A binder at this site had to solve a mixed chemical problem: a strand offered backbone hydrogen bonds, aromatic and aliphatic side chains lay beside it, and lysines and arginines surrounded both. The target was a CarD-like/TRCF RNAP-interacting domain-containing protein from Agathobacter. All structures and binding outcomes described here came from computation, and none was measured.

The target sequence was: MFEVGEYVLKIGNGVCRIDQIGHPDFAVGDKTQMYYYLVPEVKKGSKLYVPVEGAETKIRDVMTKEEAMELIGQFTRIEPLQVKVEKLREQEYKEAIRSGKPHCLVSVLKDLYNRRKARQDAGKKSTACDEKYFRMAEDELYTELAFALDKDIDDIPVMISEEFLNQ

The starting design, an 81-residue minibinder, was: DRMLRELLESIPDFSDEEIALVEKEYRKAVRKAKKKKDGGVVIVIVRTDDVTVVHELEKVDGGVKIRIFIVDDGDIIVLEN

This is the structural model for those sequences.
């Protein structure tokens, strides 16, 4: 499905380049399976190995530039994640992040941003749990947007803030 | 250490308690590897409900060579020092 040298989105790990396809020579894993060797663009201190069989549920194409611009333009129209049962909030964040879908990541970020603002207005700090999921969703989405738009990742929060504020 | 923590926090299926367990076992494994006098490899496996972490530590000249494998749903993440 994918070839060496291609950039892909690894769900949960962000944009990666396929460095090799082969059989890893270490004790962990299944030596009878072929693996994609992935090098993350962020957190380059790690390497990922994803079995080629079943990879279609774990890896997708990176957004095009046009798709990224469209997503940013739709930011104000994407509804924040609606958590109906508070005790399931963390599970819903995990599920949305695991989907790997950019609009799901945006919905998580919008909900968590609203929660952060509400707590700030009440003189409170964000919880560690909220900040964990904000960082996870932000890292995955912003890395893909930066790659698709050929921009520094540091520019992405500014672009999104400006779009959000112009609404 | 810090790189390990950051990686573990990026995995949605890991709770804070599971991360603490993996870090605790990592620290134990490092102490055990440092006590080996003739070299040799220490392998420590931490299995959680969804994820398996394998610490592979070898005492070498100048310290400990560390390789950490995180196995999640068939995917393998490798960290080396």
């Amino acid at each position: 499905m994918f070839e060496v040298g291609e950039y892909v989105l690894k769900i949960g790990n962000g944009v990666c380049r396929i460095d090799q396809i082969g059989h890893p020579d270490f004790a962990v894993g299944d030596k009878t399976q072929m693996y994609y060797y992935l090098v993350p663009e962020v957190k380059k201190g790690s390497k990922l190995y994803v079995p080629v069989e079943g990879a279609e549920t774990k890896i997708r194409d990176v957004m095009t530039k046009e798709e990224a611009m469209e997503l940013i333009g739709q930011f104000t129209r994407i509804e924040p994640l609606q958590v109906k049962v508070e005790k399931l909030r963390e599970q819903e964040y995990k599920e949305a992040i695991r989907s790997g879908k950019p609009h799901c990541l945006v919905s998580v970020l919008k909900d968590l941003y609203n929660r952060r603002k509400a707590r700030q207005d009440a003189g409170k700090k964000s919880t560690a749990c909220d900040e964990k999921y904000f960082r996870m969703a932000e890292d995955e989405l912003y890395t893909e947007l930066a790659f698709a738009l050929d921009k520094d990742i540091d520019d992405i929060p500014v672009m999104i803030s400006e779009e959000f504020l112009n609404q | 250490d810090r790189m390990l923590r950051e990686l573990l926090e990026s995995i949605p299926d890991f709770s804070d308690e599971e991360i603490a367990l993996v870090e605790k076992e990592y620290r134990k494994a490092v102490r055990k590897a440092k006590k080996k006098k003739d070299g040799g490899v220490v392998i420590v496996i931490v299995r959680t409900d969804d994820v398996t972490v394998v610490h592979e530590l070898e005492k070498v000249d100048g310290g400990v060579k560390i390789r950490i494998f995180i196995v999640d749903d068939g995917d393998i993440i490798v960290l080396e020092n």

The binder's fourth strand paired with the target's strand, Ile76 and Val78 making backbone hydrogen bonds to target Tyr49 and Lys47. Their side chains joined binder Val54 and Phe69 in covering a hydrophobic patch formed by target Phe26, Val28, Tyr35 and Tyr49. Binder Asp75 formed salt bridges with target Lys10 and Lys58, while the loop after the binder's first helix met target Arg98, Lys132 and Met136.

Trial 1 put glutamine in place of binder Ile11 and tyrosine in place of Phe69. On this prediction, binding would be stronger than in the starting design. Tyr69 kept the ring packing against target Phe26 and Val28, while Gln11 only brushed target Gly12, Asn13 and Met136. Binder Val71 gained contact with target Val28, and binder Pro12 lost its packing on target Met136. Neither mutation could be credited alone, and both were carried forward as the running best.

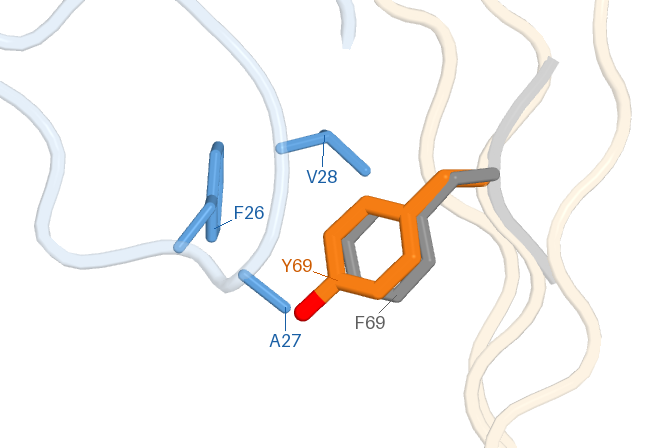
Tyrosine (orange) in place of binder Phe69 (gray), with target Phe26, Ala27 and Val28 in blue. These views use one predicted model apiece and draw its polar contacts as dashes; the description keeps to bonds found in a majority of the models.

In trial 2, the variant with leucine in place of binder Phe14 was compared with the running best, and its predicted binding was judged better. Either residue at this loop position only grazed target Lys132. Binder Pro12 regained its packing against target Met136, so leucine may have helped indirectly by letting the loop settle. Leu14 was kept.

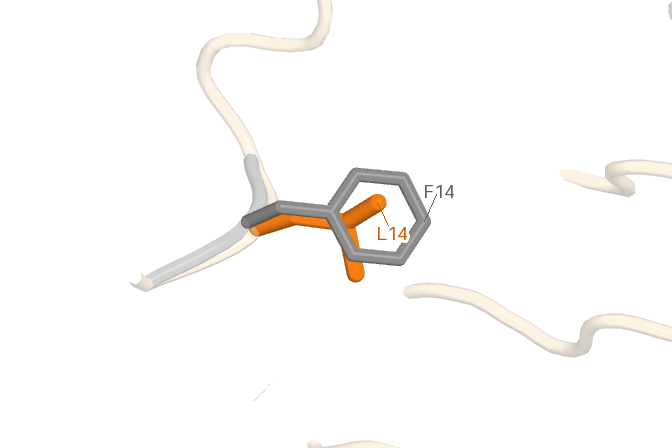
Leucine in place of binder Phe14, with no target residue near enough to draw.

Trial 3 evaluated arginine in place of binder Ile76, and the predicted effect on binding was strongly unfavorable. Isoleucine had nestled among target Phe26, Val28 and Tyr35. Arginine kept the strand pairing and hydrogen-bonded to the Val28 backbone, but packed only against Phe26. Binder Tyr69 and Val71 also lost their hold on target Val28. A long, charged side chain apparently fitted this hydrophobic patch poorly, and new hydrogen bonds did not compensate.

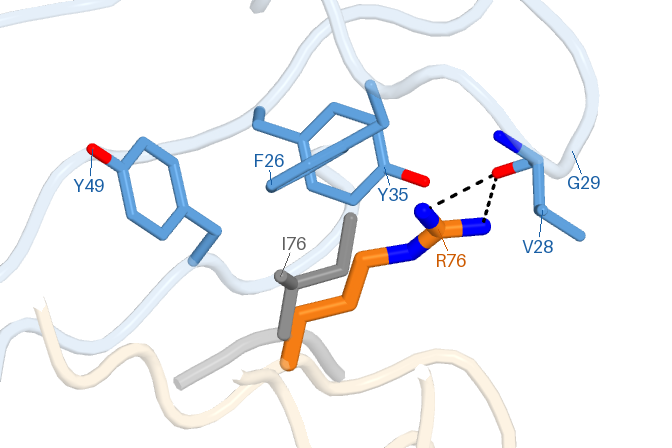
Arginine in place of binder Ile76, among target Phe26, Val28, Tyr35 and Tyr49.

Trial 4 put valine in place of binder Ile76 and methionine in place of Glu80. On this prediction, binding would be weaker. Valine, one carbon shorter, packed against target Phe26 and Tyr49 but no longer against Val28 or Tyr35, and neighboring binder side chains lost packing too. Position 80 hardly touched the target in either form. An underfilled patch was the likelier cause, though the mutations were not separated.

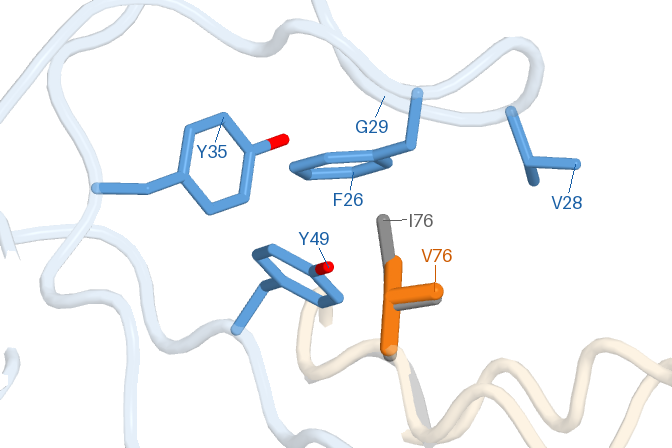
Valine in place of binder Ile76, among target Phe26, Val28, Tyr35 and Tyr49.

The trial 5 variant had glutamate in place of binder Tyr69 and asparagine in place of Leu79, and its predicted binding was judged far worse. Tyr69 had covered target Phe26 and Val28, and Leu79 had rested against target Gly45 and Ser46. The variant could not be placed reliably on the target, so its contacts were unknown. Trading packing surfaces for smaller polar groups plausibly did the damage.

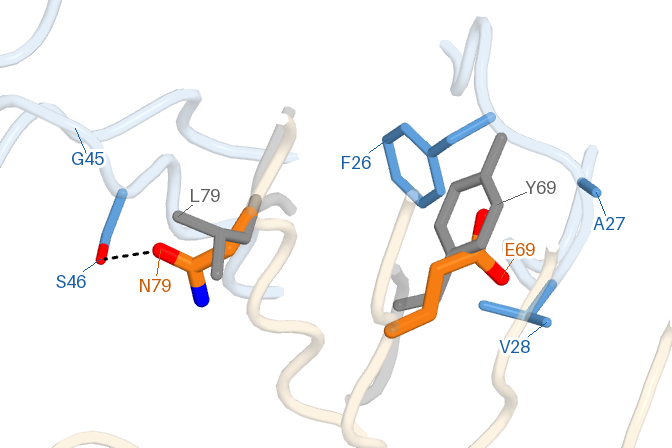
Glutamate and asparagine in place of binder Tyr69 and Leu79, with target Phe26, Val28, Gly45 and Ser46.

Trial 6 evaluated histidine in place of binder Tyr69, and the predicted effect was unfavorable. From the third strand, histidine still reached target Val28 but gave up Phe26. Binder Val71, Ile76 and Val78 also lost some of their contacts, although binder Asp73 gained a salt bridge to target Lys58. The smaller, more polar ring seemed to support the hydrophobic cluster less well.

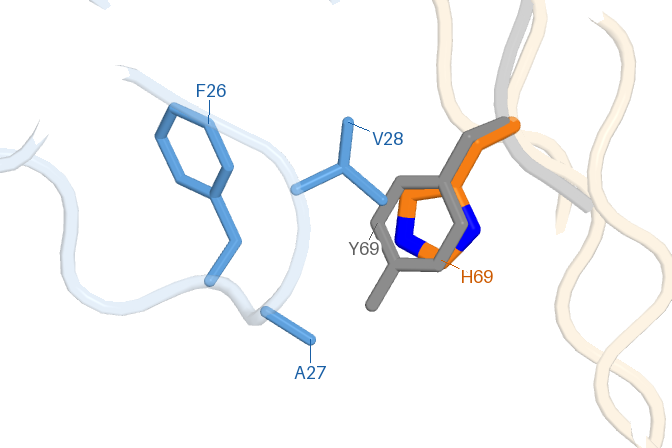
Histidine in place of binder Tyr69, beside target Phe26, Ala27 and Val28.

Trial 7 put tryptophan in place of binder Pro12, which was predicted to make binding weaker. Proline had lain against target Met136, whereas tryptophan found no lasting contact. Binder Asp13 traded its salt bridge with target Arg98 for one with Lys132 and approached the like charge of target Glu90. Proline's rigidity had probably helped to position the loop.

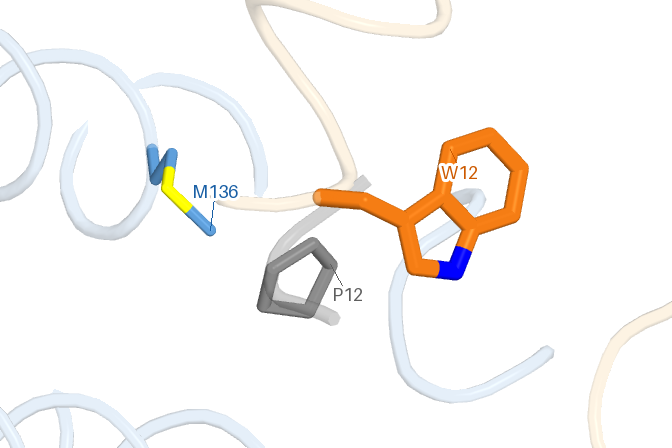
Tryptophan in place of binder Pro12, with target Met136.

In trial 8, the variant with aspartate in place of binder Glu18 was judged about equivalent to the running best in predicted binding. Neither acid on the second helix made a lasting target contact, which probably explained the tolerance. Binder Leu79 lost its packing against target Ser46 at no evident cost. The mutation was not kept.

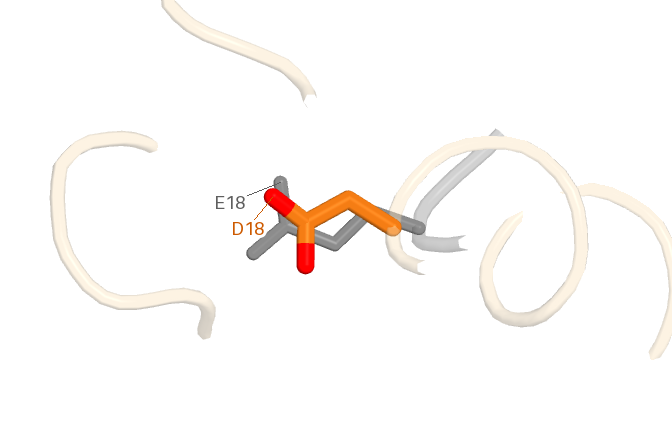
Aspartate in place of binder Glu18, with no target residue near enough to draw.

Trial 9 evaluated valine in place of binder Gly74 with tryptophan in place of Val78, and the prediction was strongly unfavorable. Gly74 had skimmed the target from the loop before the fourth strand, and Val78 had packed against target Phe26 and Tyr49. No dependable bound arrangement emerged. Valine might have strained the turn, or tryptophan might have crowded the paired strands.

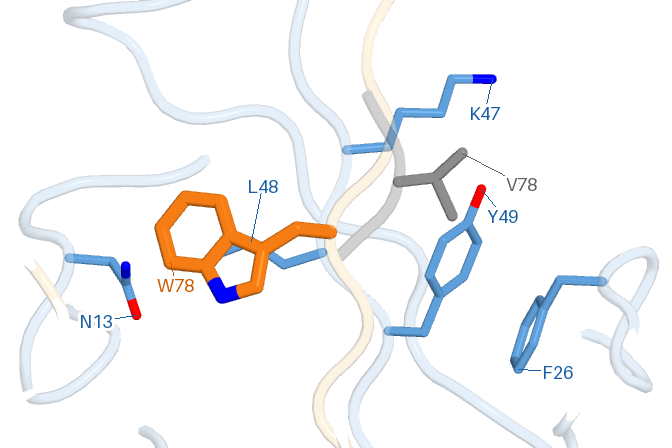
Tryptophan in place of binder Val78, with target Asn13, Phe26, Lys47, Leu48 and Tyr49.

Trial 10 put aspartate in place of binder Glu9. On this prediction, binding would be little different. Glutamate, on the first helix, had only brushed target Met136, and aspartate brushed target Lys132 and Met136. The charge was conserved and the contacts remained marginal. The running best retained Glu9.

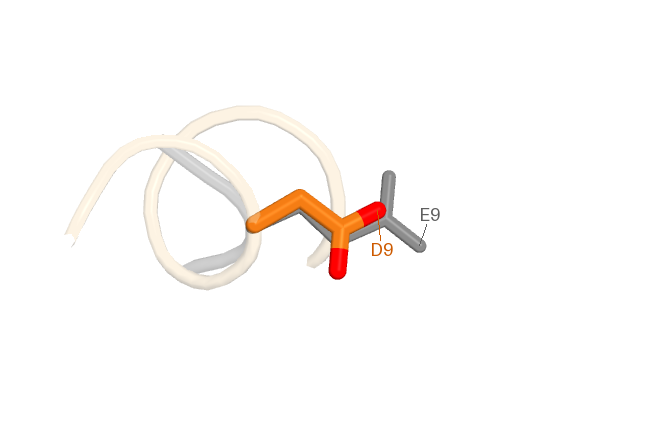
Aspartate in place of binder Glu9, with no target residue near enough to draw.

The trial 11 variant had arginine in place of binder Glu56 and lysine in place of Val78, and its predicted binding was judged roughly equivalent. Arg56 lost glutamate's faint touch on target Ala27. Lys78 kept the backbone bond to target Lys47 and gave up Phe26, but packed against Lys47 and Tyr49 and hydrogen-bonded to the latter. Lysine's hydrocarbon stem may have stood in for valine. Neither mutation was kept.

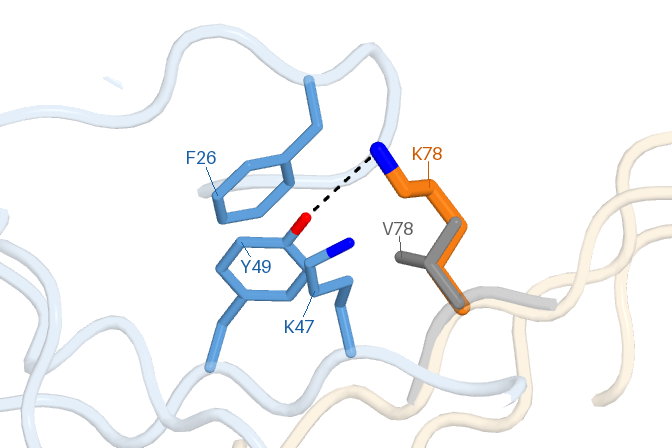
Lysine in place of binder Val78, beside target Phe26, Lys47 and Tyr49.

Trial 12 evaluated glutamate in place of binder Gln11 with leucine in place of Ile76, and the predicted effect was strongly unfavorable. Leucine kept the strand pairing and packed against target Val28, Tyr35 and Tyr49, but not Phe26. Glu11, like glutamine, made only glancing contact. Altered branching at 76 or the new charge at 11 could have mattered, but these modest contact changes did not explain so large a loss.

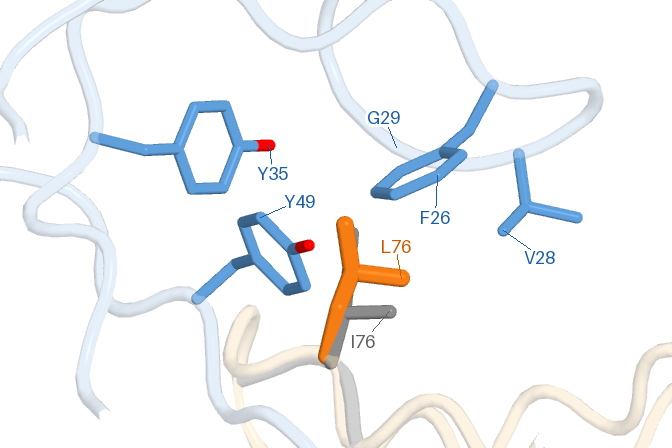
Leucine in place of binder Ile76, among target Phe26, Val28, Tyr35 and Tyr49.

Trial 13 put proline in place of binder Ile77 and aspartate in place of Glu80. Binding was predicted to be much weaker. Both original residues had touched the target only lightly, yet the variant had no trustworthy placement. Proline lacks an amide hydrogen and restricts the backbone, so it may have distorted the binder's strand between Ile76 and Val78, although Asp80 could have contributed.

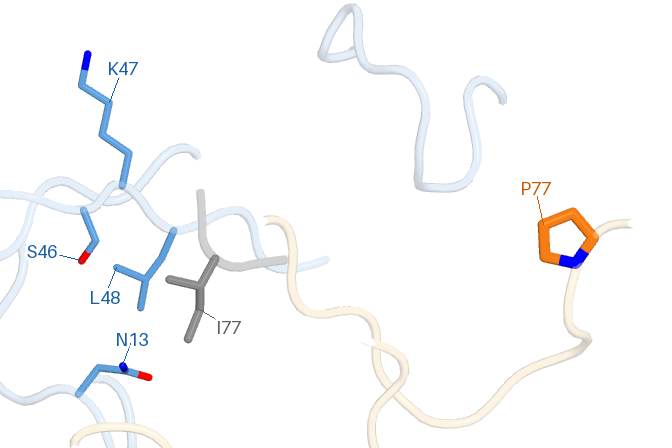
Proline in place of binder Ile77, laid onto the earlier design's pose beside target Asn13, Ser46, Lys47 and Leu48.

In trial 14, the variant with glutamate in place of binder Ser10 and tryptophan in place of Leu14 was judged far worse in predicted binding. Where serine had merely grazed the target, Glu10 formed a salt bridge with target Lys43 but also approached target Asp139. Trp14, like leucine, scarcely touched target Lys132. Charge repulsion or extra bulk in the loop may have outweighed the contacts gained nearby.

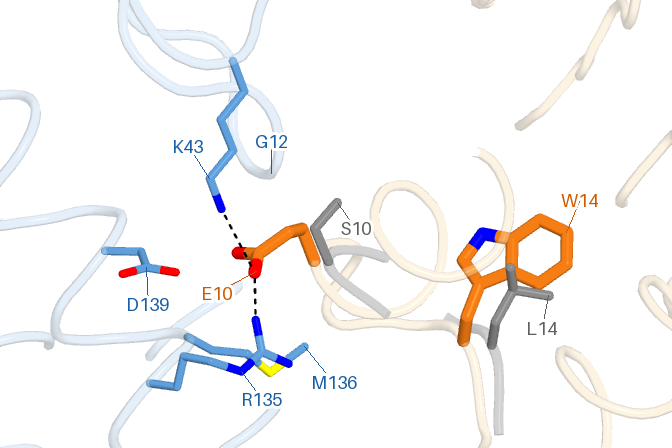
Glutamate and tryptophan in place of binder Ser10 and Leu14, with target Lys43, Arg135, Met136 and Asp139.

Trial 15 evaluated leucine in place of binder Gln11 with isoleucine in place of Asp75, and the prediction was strongly unfavorable. Gln11 had been peripheral, whereas Asp75 had paired with target Lys10 and Lys58 and packed against Val50. The complex could not be modelled with confidence. Losing the acid between those lysines was the more plausible cause, though it was not tested alone.

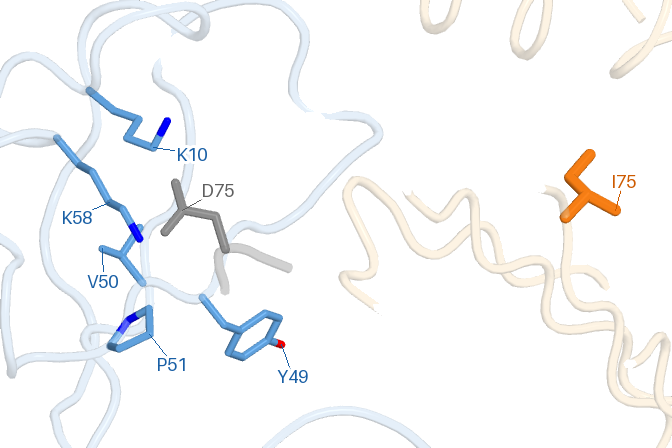
Isoleucine in place of binder Asp75, laid onto the earlier design's pose near target Lys10, Val50 and Lys58.

Trial 16 put asparagine in place of binder Ile77. On this prediction, binding would be about the same. Isoleucine had only skimmed the target, while asparagine hydrogen-bonded to target Ser46 and packed against Leu48. The cost of stripping water from the amide, or its lower preference for strands, may have cancelled those gains. Ile77 stayed.

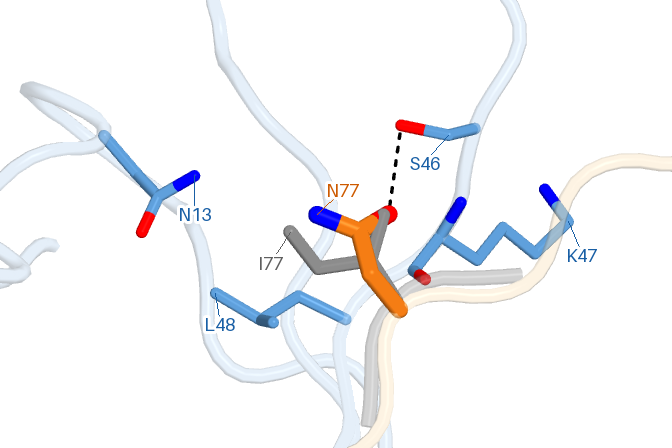
Asparagine in place of binder Ile77, beside target Asn13, Ser46, Lys47 and Leu48.

In trial 17, the variant with serine in place of binder Ile43 was compared with the running best, and its predicted binding was judged better. Neither residue at this first-strand position had a lasting contact with the target, so the contacts did not explain the gain. Ser43 was carried forward.

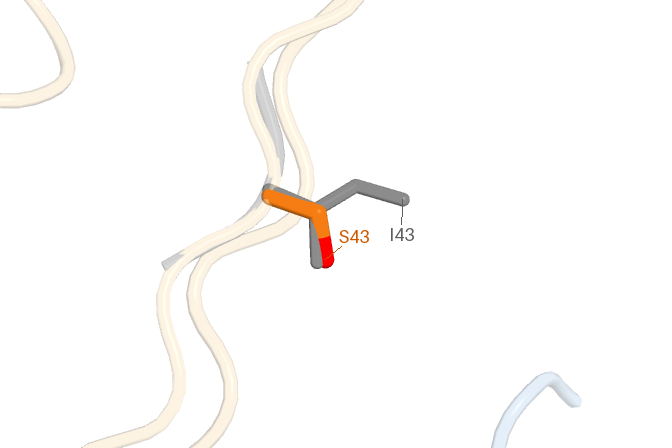
Serine in place of binder Ile43, with no target residue near enough to draw.

Trial 18 evaluated alanine in place of binder Asp16 with aspartate in place of Val78, and the predicted effect was strongly unfavorable. Alanine removed a salt bridge from the second helix to target Lys132. Asp78 kept the backbone bond and the contact with target Phe26 but lost Tyr49, and binder Ile76 slipped off target Val28. The missing bridge, a short acid in a hydrophobic patch, or both could have been responsible.

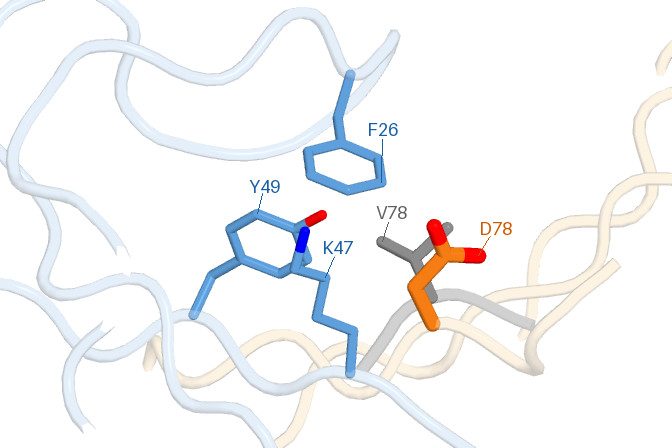
Aspartate in place of binder Val78, beside target Phe26, Lys47 and Tyr49.

The overall best was the design from trial 17, which carried Gln11, Leu14, Ser43 and Tyr69. Its predicted binding was far better than that of the starting design, and its interface was modelled with confidence.

Its sequence was: DRMLRELLESQPDLSDEEIALVEKEYRKAVRKAKKKKDGGVVSVIVRTDDVTVVHELEKVDGGVKIRIYIVDDGDIIVLEN

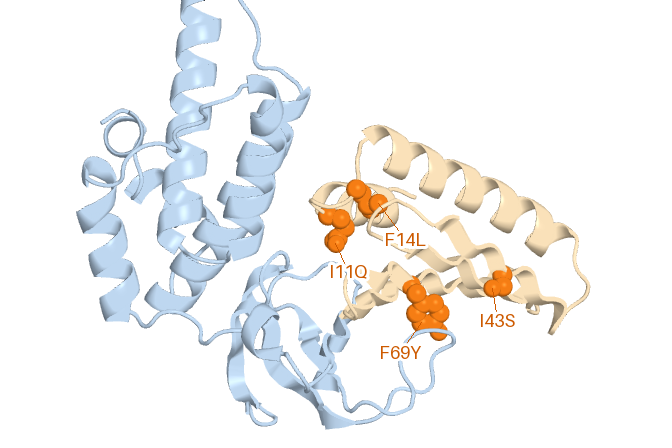
The final complex, with the target pale blue, the binder pale orange and the side chains that differ from the start as orange spheres.

Taken together, the predictions favored a binder whose fourth strand paired with target Lys47 and Tyr49 and whose side chains closely covered target Phe26, Val28 and Tyr35. Isoleucine at binder position 76 outperformed every variant that replaced it. Position 69 was best served by a large aromatic ring, with tyrosine in the best design, supported by binder Val54 and Val71. Position 78 appeared to need hydrocarbon against target Tyr49, which valine supplied and, in one paired change, lysine did too. Position 77 accepted isoleucine or asparagine.

Around that core, the favored design set acids against the target's bases: binder Asp75 with target Lys10 and Lys58, binder Asp13 with target Arg98, and binder Asp16 with target Lys132. The predictions also preferred binder Pro12 against target Met136, leucine at binder position 14 and, for unexplained reasons, serine at 43. They argued directly against arginine at 76, histidine at 69 and tryptophan at 12. Less certainly, because these mutations came in pairs, they argued against proline in the pairing strand, acids at 10, 69 or 78, added bulk at 14, 74 or 78, and removal of the binder's acids at 16 and 75.